# Designing a minibinder against an ESAT-6-like protein

The target is an ESAT-6-like protein from Actinomycetes.

Target sequence: MSSPIKVTFSQLAATQDQVRSTVSNINTQLADLKSYLNPLVQTWSGAAAENYNAAQAQWDRAAEDLNAVLSAIGNALGSANEGYQATEKSNASRW

Starting binder sequence: SSELEKEFLRMLGEAIEAVGDDEEALKFLGKMKKVAENVKDNPDLMRSLTLIAKIVKDAYEEQ

Backbone model:
């Protein structure tokens, strides 16, 4: 119930590809949100447009933090997944 | 997770009220709600989306 995030990722034992797809999808959705928001701001007058300009740095930082968190999670799962894949490839001895 | 979702939905509701009948702003907030549903297991993502909702709310309330 109060398991740490690292335990949750270990339990998933998800492939690195699934994590990368999730990261890519979320990045695309965030980029789409920003692209949708920018034209909306063009319809704002006066103070609202100024508030958006002041807030855009916060938005960019939030998006960067979001991407950094997702990248760190993907890297951690990549290390665990490489261990699993190396074991399977060693067993299979493909070549 | 439940607390972060409640905070997001509360801020989203405030932003929806602030934008009033601006249909394009309402569409944006709807898109953001859908993204939040996809990322609700990640606390940092939920906090970031809540911040975005607050930015939209503040932009409209400064009018």

Every structure and every effect on binding described here is computed, not measured.

## Helix 2 and the surface around target Y36

What does F28L do to the binder, whose F28 lies against target L33, Y36 and L37? The design is expected to be a weaker binder, and it cannot be placed reliably on the target. Leucine probably covers this hydrophobic patch less well than a broad aromatic ring. The starting sequence remains the template, the best design so far, on which the next is built.

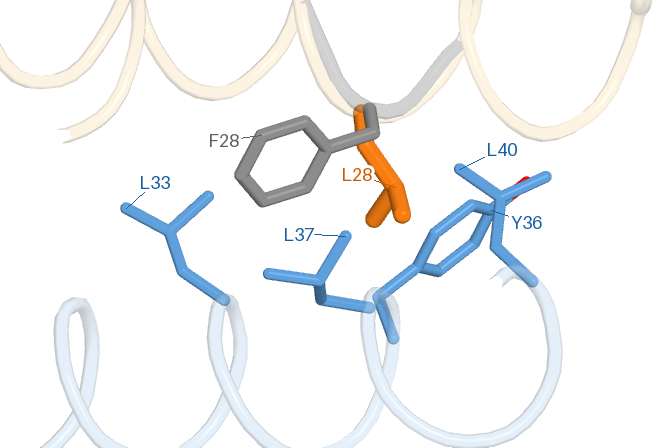
F28L, overlaid on the earlier pose, with the old side chain gray, the new one orange and target L33, Y36, L37 and L40 blue. Only one of the repeated predictions is pictured each time, with dashes for its possible hydrogen bonds; the text follows the consensus of the predictions, so the two can differ.

How does M32Q fare, where the binder's methionine touches target L33? The modelled interface improves, and this design becomes the template. Glutamine keeps the L33 contact, while on helix 3 binder L45 reaches target A63 and binder S48 reaches target W59. The benefit may come from a shift in how the whole binder sits.

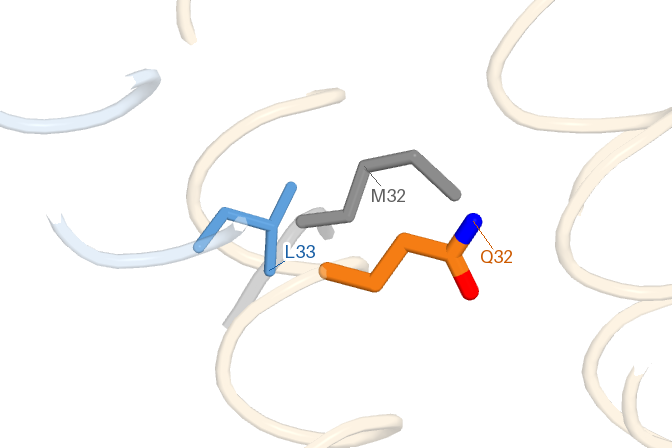
M32Q beside target L33.

What follows from E24V, which replaces a binder glutamate hydrogen-bonded to target Y36? The modelled interface deteriorates, so the substitution is dropped. Valine meets target L40, but its side chain cannot form the hydrogen bond. That loss may contribute, as may valine's modest tendency to form helices.

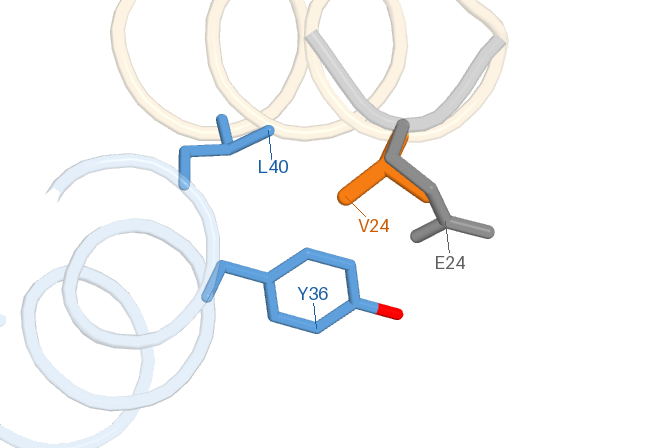
E24V with target Y36 and L40.

And if the same glutamate changes through E24K, together with D58E at a binder position with no lasting target contact? This design is expected to be a stronger binder, and both substitutions enter the template. Binder K24 rests against target L40, and binder E58 grazes target N51. The bond to Y36 is evidently dispensable here. Lysine may suit the helix better than valine, though its effect cannot be separated from that of D58E.

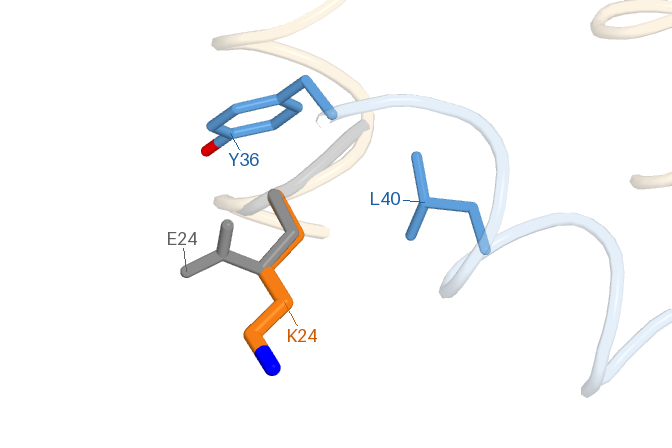
E24K with target Y36 and L40.

## Helix 3, its preceding loop and the hydrophobic face

What happens when F28I alters the binder ring facing target L33, Y36 and L37, while I52T alters the side chain against target Y52 and W59? The modelled interface deteriorates sharply, and neither substitution is kept. No dependable binding arrangement emerges. Both changes remove hydrophobic surface, so either could be responsible.

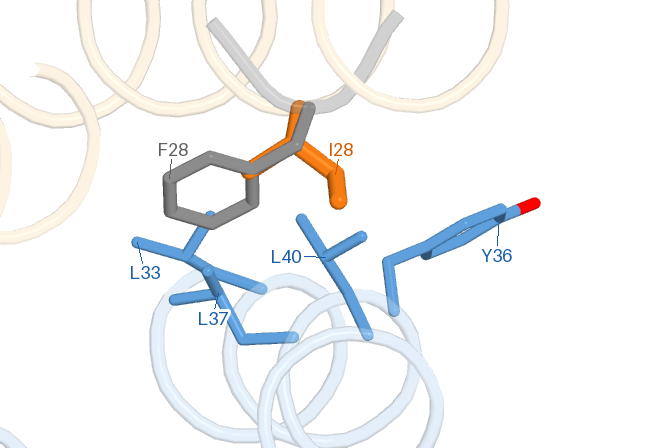
F28I among target L33, Y36, L37 and L40.

What comes of L49F, where the binder's leucine only brushes target L33? A stronger binder is expected, and F49 joins the template. The ring lies against target L30, L33 and W59, and binder A25 also gains contact with target L40. Phenylalanine appears to fill a hydrophobic space that leucine hardly reaches.

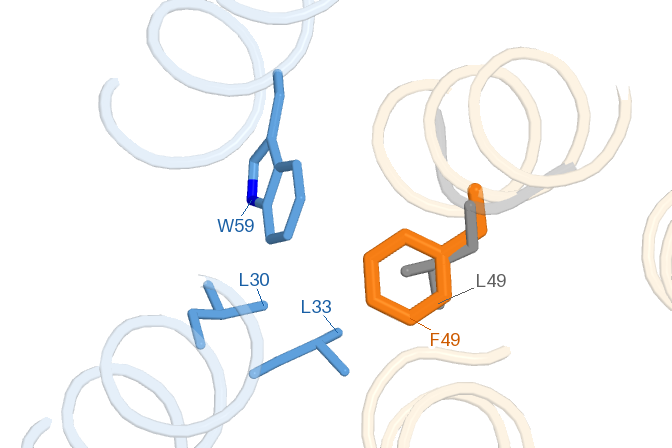
L49F with target L30, L33 and W59.

How do D41G, N42S and D44S act together? Binder D41 has no persistent partner, N42 touches target L66, and D44 touches target A62 while lying near target D65. The modelled interface improves, and all three are carried forward. The serines preserve the contacts with L66 and A62, and G41 stays off the target. Relief of the repulsion between two aspartates is a plausible reason, but D44S is never tested alone.

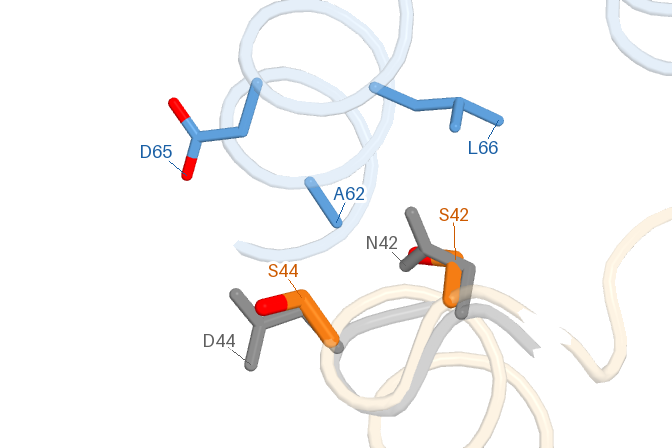
D44S and N42S near target A62, D65 and L66.

What about S42N, which restores the binder's asparagine beside target L66, combined with I55Y, where isoleucine contacts target W44, N51 and Y52? The design is expected to be a much weaker binder, and the template stands. Binder Y55 touches target N51 and A55 but not the two aromatic residues, while binder N42 only skims target A62 and L66. Elsewhere, binder L51 loses target A55 and binder S48 gains target W59. Tyrosine may be too bulky for the isoleucine's place, although S42N could share the blame.

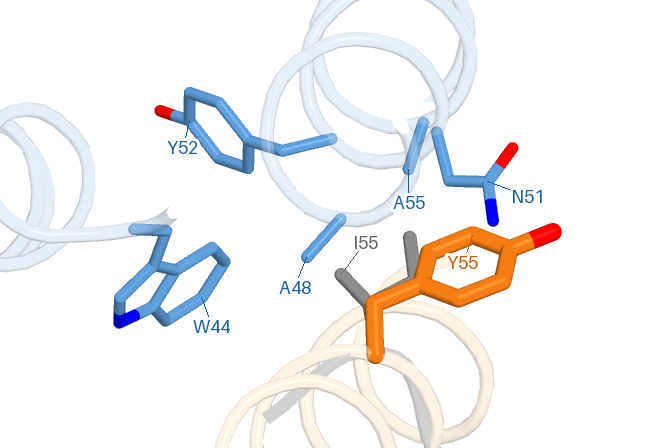
I55Y with target W44, A48, N51, Y52 and A55.

What is the effect of K27E, F49V and I55A at once? Binder K27 leans on target Y36, F49 on target L30, L33 and W59, and I55 on target W44, N51 and Y52. The modelled interface deteriorates greatly, leaving the binder's position uncertain, and the design is discarded. Shrinking two hydrophobic side chains probably leaves gaps, and the charge reversal may add to the cost.

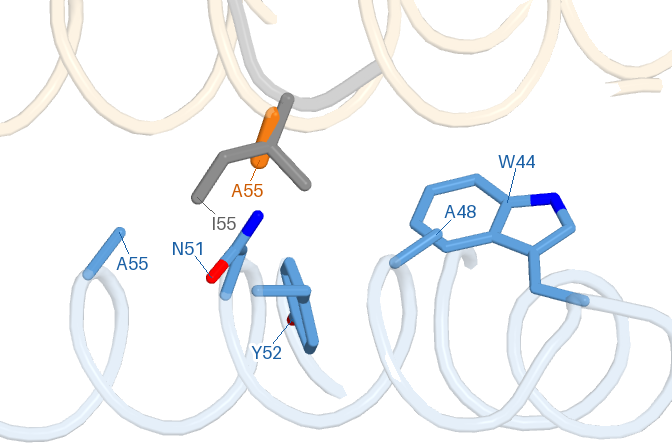
I55A with target W44, A48, N51, Y52 and A55.

## Around target W44, Q29 and Y36

How does the binder respond to Y60L, given that its tyrosine makes only glancing contact with target L40 and W44 in the template? A much weaker binder is expected, with no trustworthy placement, so Y60 stays. Such light contacts do not explain the size of the loss. The tyrosine hydrogen-bonds to W44 in the starting design, and it might help to orient this end of the binder.

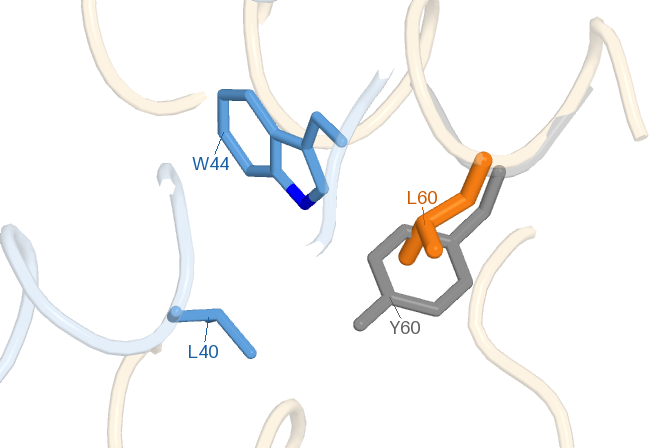
Y60L, overlaid on the earlier pose, beside target L40 and W44.

What if three binder residues are exchanged for other hydrophobic ones through F28I, V35W and I55L? F28 now covers target L33, Y36, L37 and L40, V35 meets target Q29 and L33, and I55 meets target W44, N51 and Y52. The modelled interface deteriorates severely, and all three substitutions are left behind. Without a reliable complex, the cause is hard to assign. Shape probably matters as well as hydrophobicity, and every design that replaces F28 fares worse.

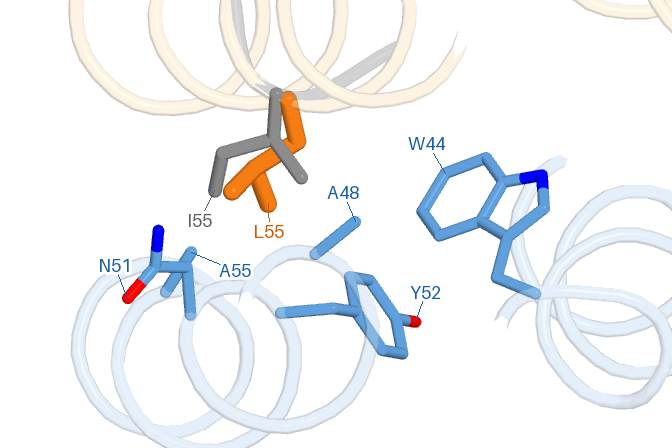
I55L, superimposed on the earlier pose, with target W44, N51 and Y52.

What does V35H do alone, at the binder position beside target Q29 and L33? It is expected to give a far weaker binder, so valine is retained. The prediction settles on no clear binding mode. A larger, more polar ring may fit poorly where a compact side chain sits close to the target helix.

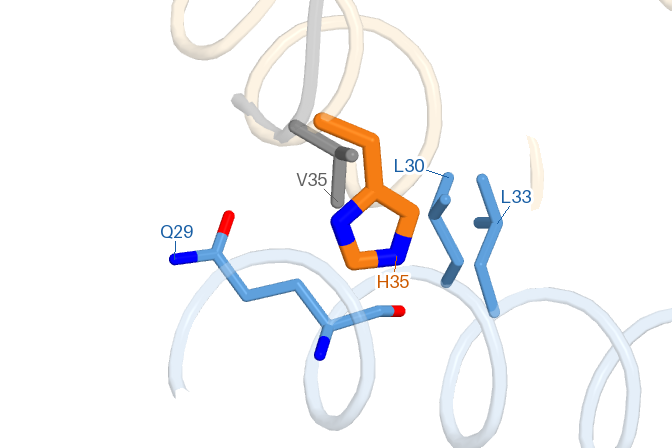
V35H, overlaid on the earlier pose, with target Q29, L30 and L33.

Where does K27L lead, replacing the binder lysine alongside target Y36? The modelled interface is essentially unchanged in quality, and the template keeps K27. Leucine maintains the Y36 contact, and binder L45 picks up target A63. The contact probably relies on lysine's hydrocarbon stem more than on its charge.

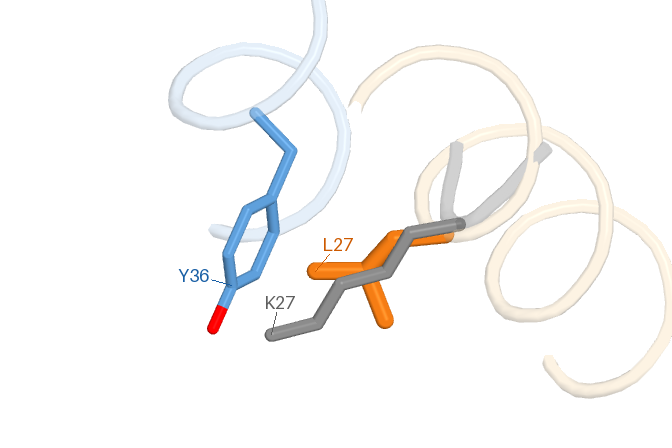
K27L beside target Y36.

## Around target A55 and W59

What results from I52Y, where the binder's isoleucine sits against target Y52 and W59? The modelled interface deteriorates markedly, and the substitution is not adopted. The new tyrosine keeps both partners, adds target L37 and A55, and hydrogen-bonds to target Q56. These added contacts do not account for the outcome, though accommodating the ring might strain the fit elsewhere.

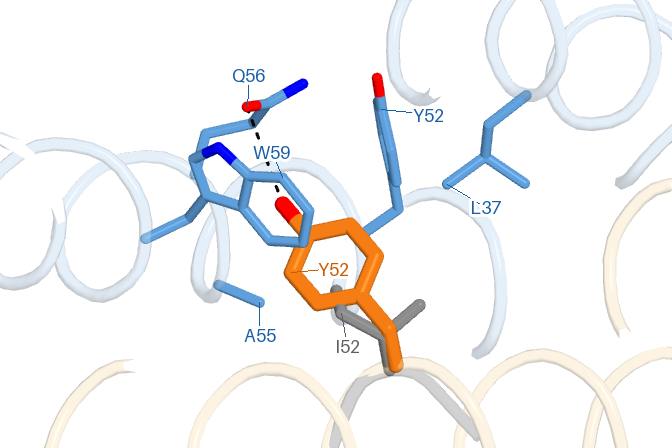
I52Y among target L37, Y52, A55, Q56 and W59.

How does a design with F49A, Y60I and Q63H compare? Binder F49 contacts target L30, L33 and W59, while Y60 lightly touches target L40 and W44, and Q63 skims target T43 and W44. It is expected to be a much weaker binder and is set aside. Its position on the target is unresolved. Losing the F49 ring and replacing Y60 are both plausible causes given the earlier single substitutions, and the part played by Q63H is unknown.

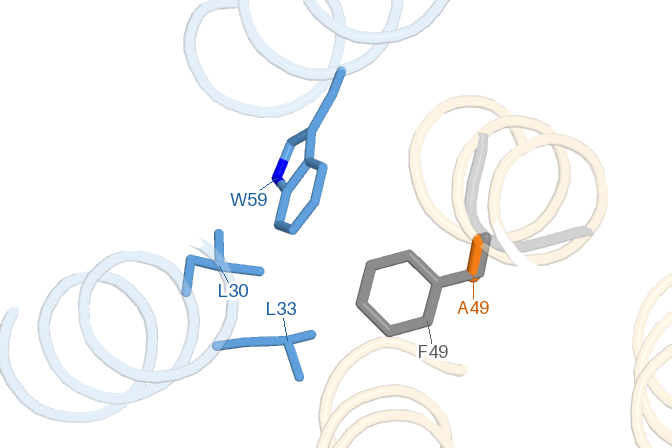
F49A, superimposed on the earlier pose, with target L30, L33 and W59.

What do Q32K, R47S and L51F bring, when binder Q32 touches target L33, R47 grazes target Q58 and L51 rests on target A55? The modelled interface deteriorates steeply, and the template is unchanged. No convincing complex is predicted. A charge beside L33 or a bulky ring against A55 could be unfavorable, but the three effects cannot be told apart.

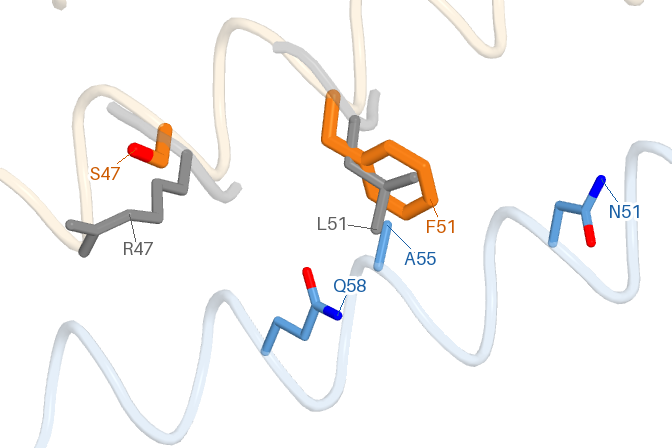
L51F and R47S with target N51, A55 and Q58.

## The whole interface

The best design overall carries E24K, M32Q, D41G, N42S, D44S, L49F and D58E. It is expected to be a much stronger binder than the starting sequence, and its interface is predicted with confidence.

Final binder sequence: SSELEKEFLRMLGEAIEAVGDDEKALKFLGKQKKVAENVKGSPSLMRSFTLIAKIVKEAYEEQ

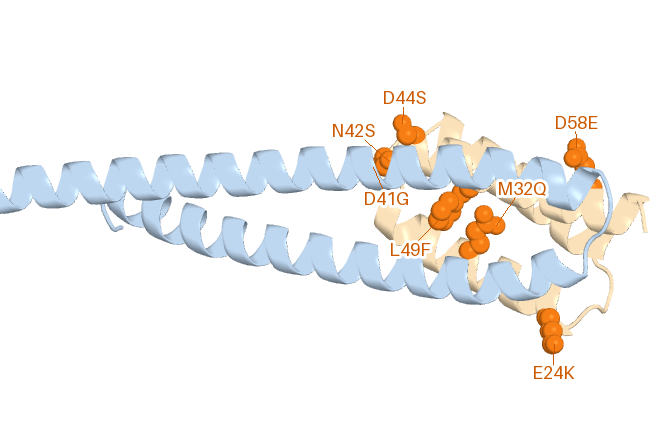
The final complex, with the target pale blue, the binder pale orange and side chains that differ from the start as orange spheres.

The predictions favor two aromatic anchors on the binder: F28 against target L33, Y36, L37 and L40, and F49 against target L30, L33 and W59. Around them they favor aliphatic side chains of moderate size, with V35 by target Q29 and L33, I52 by target Y52 and W59, and I55 by target W44, N51 and Y52. The evidence for I55 comes only from combined substitutions.

At the margins, the modelled interface prefers glutamine to methionine at binder position 32 and accepts lysine or leucine at 27. It also does well with small, uncharged residues at 41, 42 and 44 as a group, the last lying near the target's acidic D65. Binder Y60 is worth keeping despite its light contact. The predictions discourage shrinking the aromatic anchors, placing valine at 24, and introducing rings at 35 or 52, and possibly at 51 or 55.